Q: The target is an HMA domain-containing protein: MSTQKFKTNIKCGGCISTVTPVLDKTPGIYKWEVDTNNPDKILTIEGDATSEAVIKAVQGAGFTATELKD

The starting nanobody, numbered sequentially, is: QVQLVESGGGLVQAGGSLRLSCAASGRTDNIYRMGWFRQAPGKERESVAAINWYDGITHYADSVKGRFTISRDNSKNTVYLQMNSLKPEDTAVYYCAALERIYGDSYRTKEYWGQGTQVTVSS

Structure prediction before any mutation:
Amino acid sequence: MSTQKFKTNIKCGGCISTVTPVLDKTPGIYKWEVDTNNPDKILTIEGDATSEAVIKAVQGAGFTATELKD
Amino acid sequence: QVQLVESGGGLVQAGGSLRLSCAASGRTDNIYRMGWFRQAPGKERESVAAINWYDGITHYADSVKGRFTISRDNSKNTVYLQMNSLKPEDTAVYYCAALERIYGDSYRTKEYWGQGTQVTVSS
Repeated sequence: MSTQKFKTNIKCGGCISTVTPVLDKTPGIYKWEVDTNNPDKILTIEGDATSEAVIKAVQGAGFTATELKD
Repeated sequence: QVQLVESGGGLVQAGGSLRLSCAASGRTDNIYRMGWFRQAPGKERESVAAINWYDGITHYADSVKGRFTISRDNSKNTVYLQMNSLKPEDTAVYYCAALERIYGDSYRTKEYWGQGTQVTVSS
């Protein structure tokens, strides 16, 4: 199991409500959280999902995600 | 706080079956996923199965697909792991886990873990 972080545009409670069902049913995502207080709206993912799968899931919900490598 | 209590472990012959139970108590309103992990001596803890609270979607490790089934009670606070066709390599301590979603300015996830229940499969 690994931890991955992404810069996103998930800004508010309504955005969280939209993305929640998509992330919760994405294979390989064990848990996730969003720090909306961070200017970059950091999404933290734990699990076995690839970064590409996470990005696709976020995009399917109508938001953006960019992997943070550093 | 949330407390998790596992039960149903024990000694069973290879090819046999066991049913594990995990009861959640305390402040459970925001639990959104429950599941099972296992850890054999000298190995890292591995995910076995999970079930979503909202839609009931299940997830399984490849090593247990077709043999194990996760389910939940209608009361929402208890999950079960039906383990069939048990093998000696299934021998481990099985842990129940629950995820709580914390709402606020940031959306966070908190993990809760049970004490574990021993499952031993003899040949």

All outcomes here are predicted from modelled complexes, not measured.

What does D105E do in the nanobody's CDR3?

A: Predicted binding stays about level, so the starting sequence remains the working design. Both residues hydrogen-bond to target T36 through their backbone, which a longer side chain need not disturb.

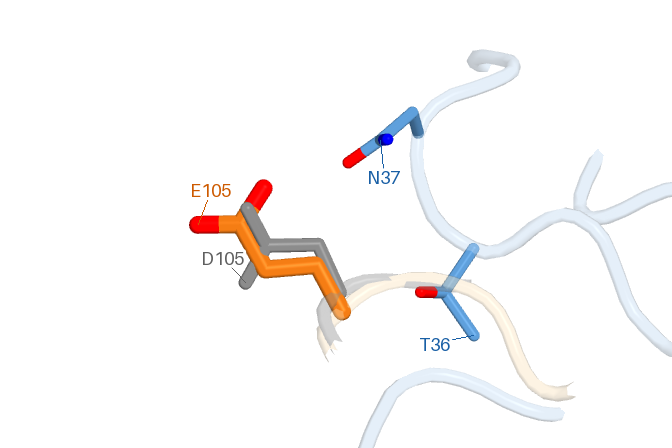
D105E near target T36 and N37, with the old side chain gray, the new one orange and target residues blue. Each close-up shows one of several predicted models, with close polar atoms joined by dashes; a bond that most other predictions lack is treated as absent in the text.

Q: And D105E with T109I, also in CDR3?

A: Again the score hardly moves, and neither change is kept. I109 loses threonine's hydrogen bond to the target's W32 backbone, but keeps its backbone bond to E33 and rests against K31 and E33. Nonpolar contact may offset the lost bond.

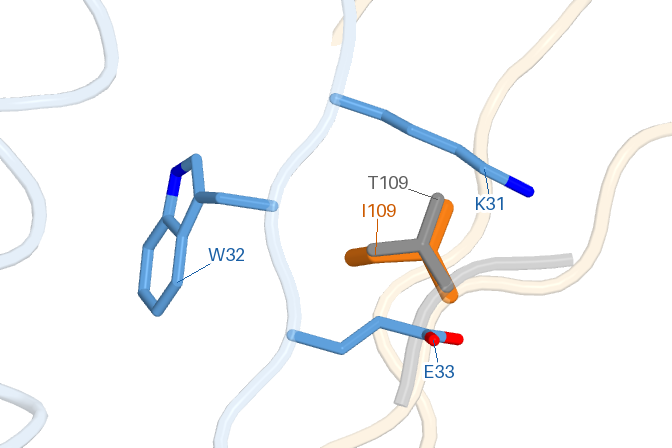
T109I beside target K31, W32 and E33.

Q: What about R33V in CDR1, with D105V?

A: The pair is predicted to bind more weakly, with no reliable placement on the target. R33 hydrogen-bonds to the backbone of target D24, I29 and Y30, which valine's side chain cannot do. That is a plausible cause, though D105V may contribute.

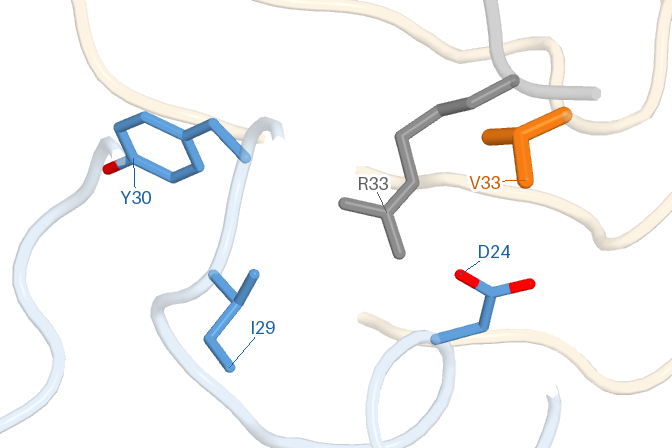
R33V with target D24, I29 and Y30.

Q: How do L99P and T109S fare in CDR3?

A: They are computed to be unfavorable, and the complex becomes uncertain. L99 lies against target Y30 and K31, and T109 against K31. Proline restricts the backbone and serine lacks threonine's methyl group, so either could loosen this patch.

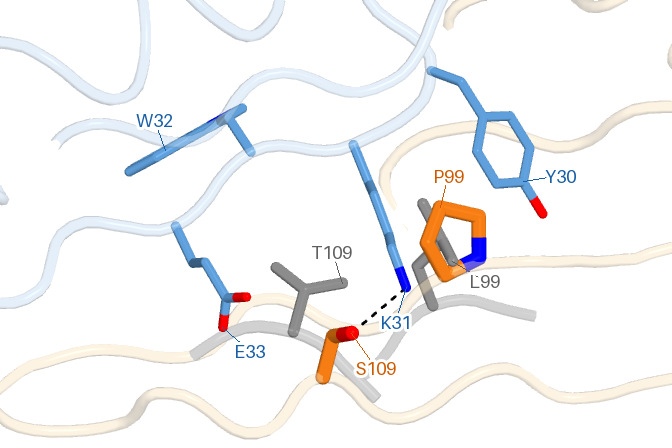
L99P and T109S by target Y30, K31, W32 and E33.

Q: Suppose I57Y in CDR2 accompanies D105E?

A: The modelled interaction is about as strong as before, so the working design stands. I57 sits against target K25, whereas tyrosine only grazes K25 and P27. E105 adds a hydrogen bond to target N37, without evident net benefit.

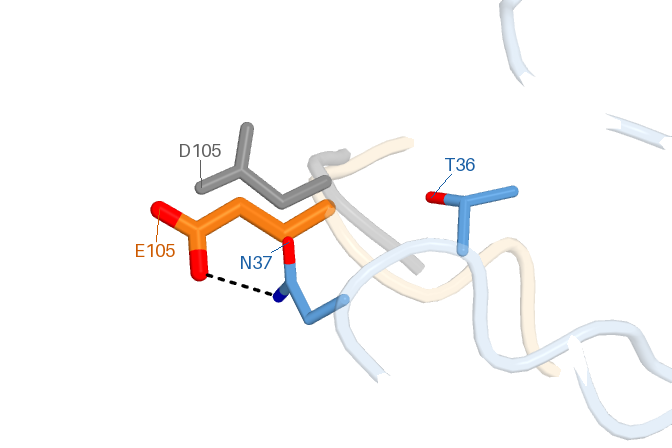
D105E near target T36 and N37.

Q: What happens with R101Y alone, in CDR3?

A: The modelled interaction gets weaker, and no dependable arrangement emerges. R101 forms a salt bridge with target D24 and touches W32. Tyrosine could offer nonpolar contact but has no positive charge, which suggests the salt bridge matters.

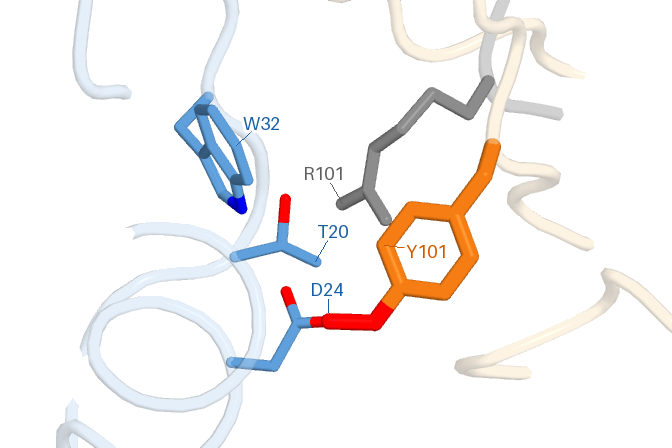
R101Y with target T20, D24 and W32.

Q: And N52R in CDR2, with D105S?

A: This step is inferior by the score and leaves the binding geometry unresolved. N52 hydrogen-bonds to the backbone of target D24. Arginine might be too long there, or be repelled by target K25, but its effect cannot be separated from serine's.

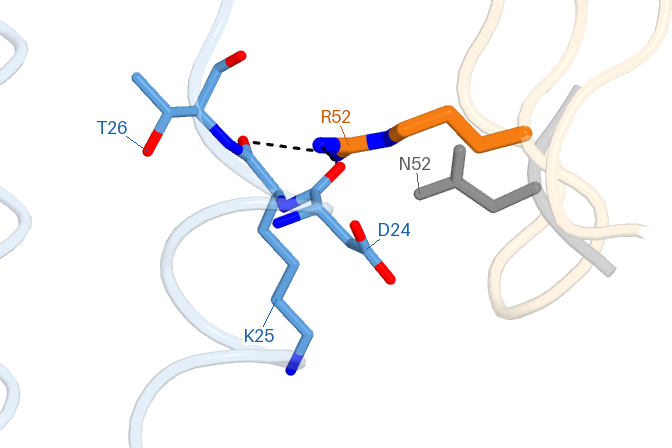
N52R beside target D24, K25 and T26.

Q: What of N52Y with L99I?

A: Weaker binding is predicted, again without a trustworthy complex. Tyrosine may crowd the spot where N52 meets target D24, while isoleucine, branching nearer the backbone, may fit Y30 and K31 less well than leucine.

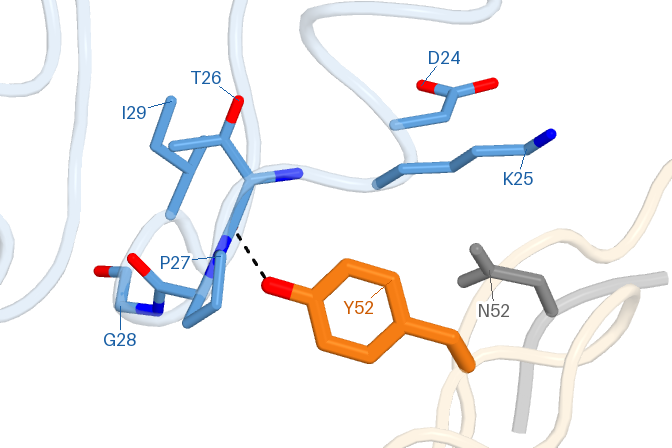
N52Y by the target stretch from D24 to I29.

Q: How about L99H with D105L?

A: The combination is computed to be unfavorable, and its position on the target is unclear. Histidine puts a polar ring where leucine meets target Y30 and K31, possibly a poorer match. D105L also removes a charge, so the cause is ambiguous.

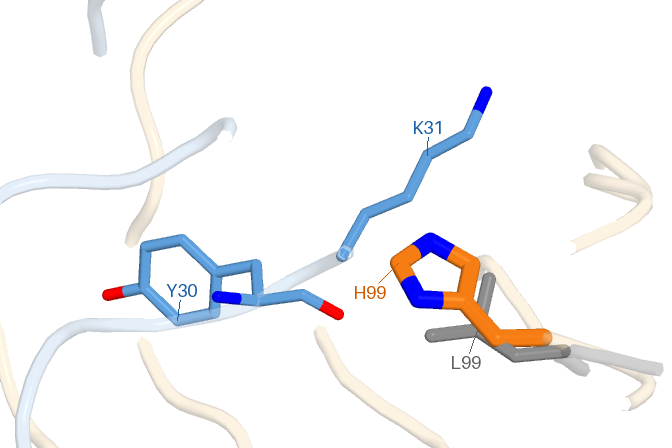
L99H with target Y30 and K31.

Q: What do D105R and S106R do in CDR3?

A: Predicted binding is essentially unchanged, and they are not adopted. R106 trades serine's hydrogen bonds to target D35 and N37 for salt bridges with E33 and D35. R105 touches N37 but loses the backbone bond to T36. Gains and losses may cancel.

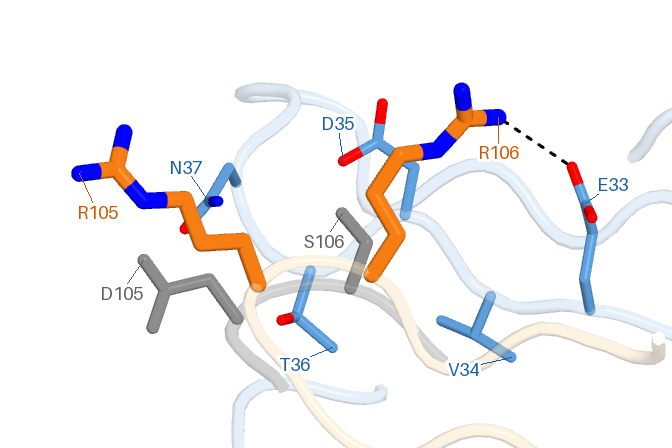
D105R and S106R along target E33 to N37.

Q: And N52D with T109H?

A: The modelled interaction weakens, with no convincing fit. Aspartate brings negative charge to where N52 bonds with the backbone of acidic target D24. Histidine replaces the compact threonine beside K31 and W32 with a ring. Either could be responsible.

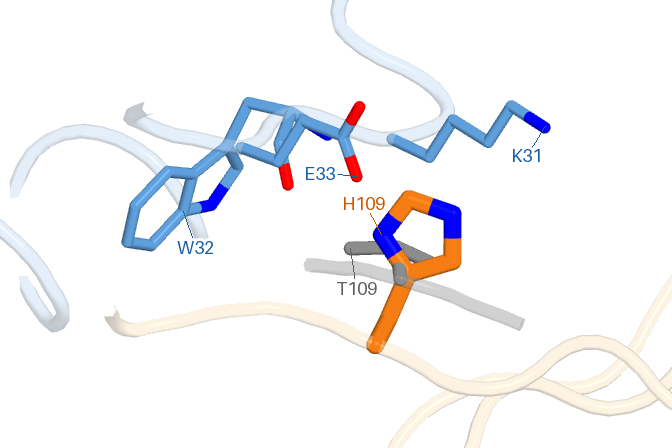
T109H beside target K31, W32 and E33.

Q: What follows from R101I with T109K?

A: This variant is inferior by the score and cannot be placed with confidence. Isoleucine cannot form the salt bridge to target D24, and lysine puts positive charge beside target K31. The former fits the R101Y result, though both may hurt.

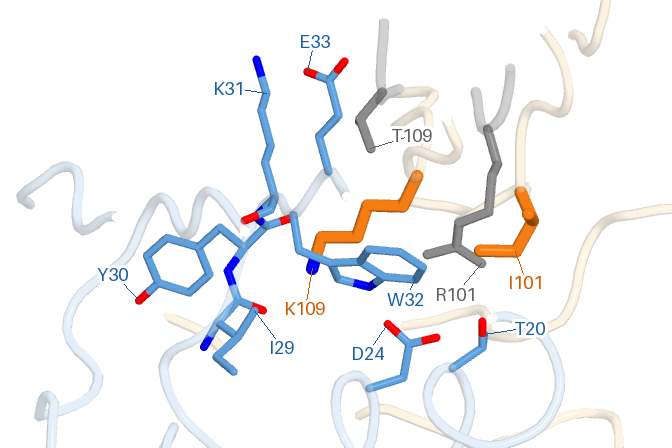
R101I and T109K with target residues including D24, K31, W32 and E33.

Q: What about I57F with T109V?

A: The pair is predicted to bind much more tightly and becomes the working design. F57 lies against target K25, as isoleucine did. V109 gives up the hydrogen bond to W32, keeps the backbone bond to E33, and touches K31 and E33.

Elsewhere, binder D55 gains a salt bridge with K25. Binder Y107 gains contact with W32 while leaving G13, and binder S106 loses its bond to N37. Valine preserves threonine's shape, and an aromatic ring suits lysine's hydrocarbon stem. Yet the similar I109 and Y57 brought no gain, so fine differences in fit may matter, and neither change can take sole credit.

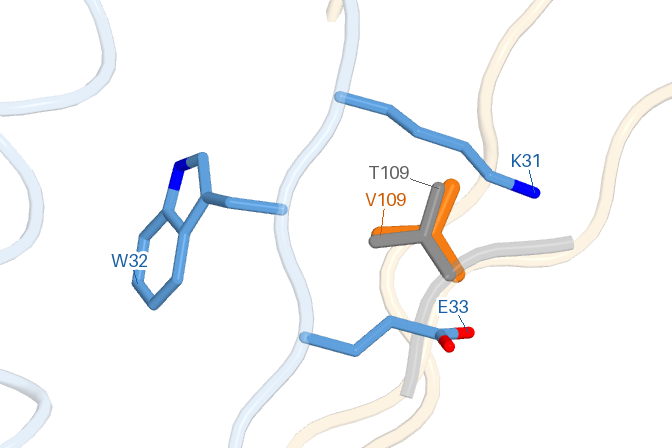
T109V beside target K31, W32 and E33.

Q: What does D105E do in this background?

A: Here it is computed to be favorable, and it joins I57F and T109V in the working design. The backbone bond to target T36 is present before and after, so that contact does not explain why a previously neutral change now helps.

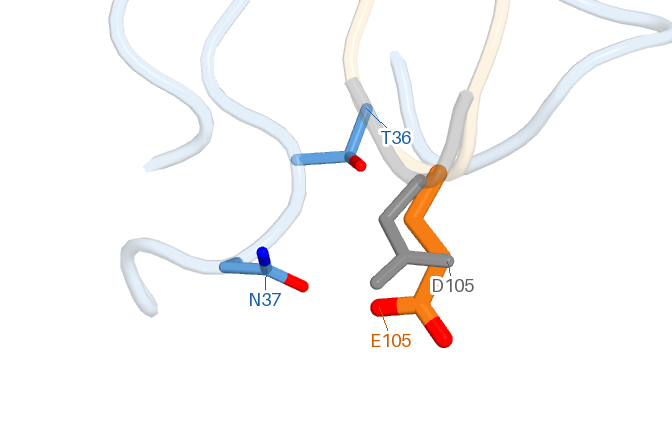
D105E near target T36 and N37.

Q: And N52L with Y54D, both in CDR2?

A: The modelled interaction gets far stronger, and both are carried forward. L52 replaces the hydrogen bond to target D24's backbone with close contact against D24 and K25. Binder H59 now bonds to that backbone and touches K25, while binder R33 loses its bond to D24 and settles against Y30.

A medium-sized nonpolar residue may suit position 52 better than the charged or bulky ones tried. Position 54 has no lasting target contact before or after, but an indirect contribution remains possible.

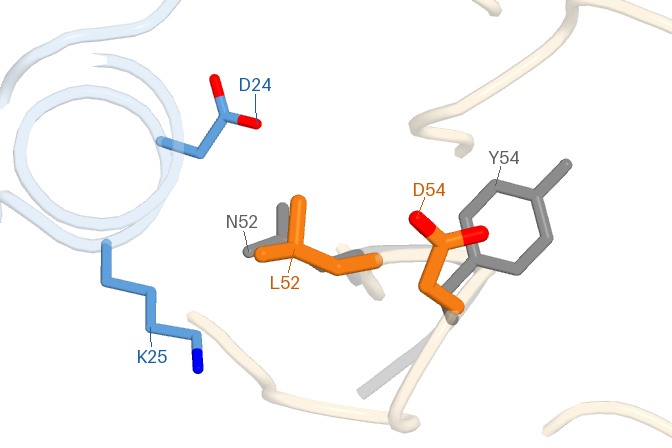
N52L and Y54D with target D24 and K25.

Q: What does R101N do?

A: It is predicted to bind far more weakly, so R101 stays. The salt bridge to target D24 disappears, asparagine finds no stable contact, and binder R108 loses contact with E33. Being short and neutral, asparagine probably cannot replace arginine's reach or charge.

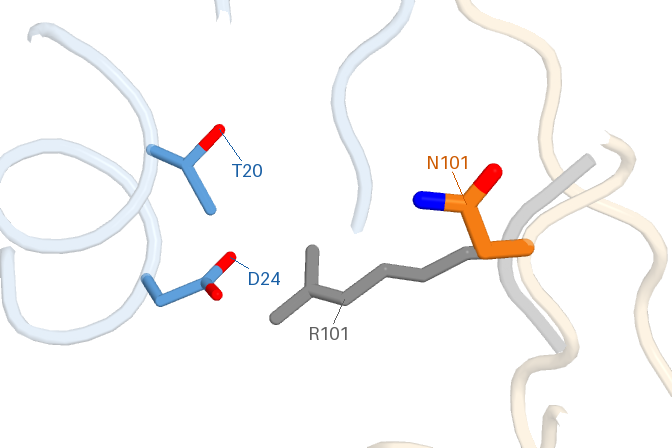
R101N near target T20 and D24.

Q: Which design is best overall?

A: The one carrying N52L, Y54D, I57F, D105E and T109V, which is far superior to the start by the score and has a confidently modelled interface: QVQLVESGGGLVQAGGSLRLSCAASGRTDNIYRMGWFRQAPGKERESVAAILWDDGFTHYADSVKGRFTISRDNSKNTVYLQMNSLKPEDTAVYYCAALERIYGESYRVKEYWGQGTQVTVSS

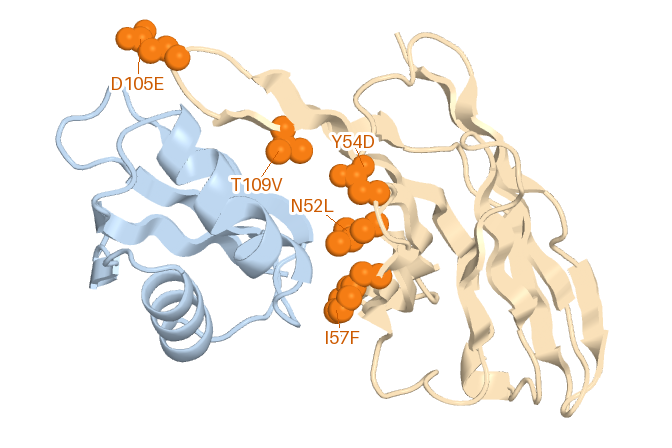
The final complex, with the target pale blue, the binder pale orange and side chains that differ from the start as orange spheres.

Q: What does this target want from a binder?

A: Around target D24 and K25, the predictions favor paired charges and nonpolar contact. Binder R101 pairs with D24 and binder D55 with K25, while L52, F57 and H59 gather around K25. R101 has the clearest support, since replacing it alone weakens predicted binding both times.

Along the target strand from Y30 to D35, they favor hydrogen bonds to the backbone, supplied by R33, Y107 and V109, with nonpolar contact from F37, L99, Y107 and V109. Binder E111 complements target K31, and binder R108 complements E33 and D35. Position 105 tolerates different charges, though glutamate is preferred to aspartate in the improved background.

The predictions argue most strongly against removing R101. More tentatively, because these changes came in pairs, they disfavor replacing R33 or L99, putting charged or bulky residues at 52, and using serine, histidine or lysine at 109 instead of a compact branched side chain.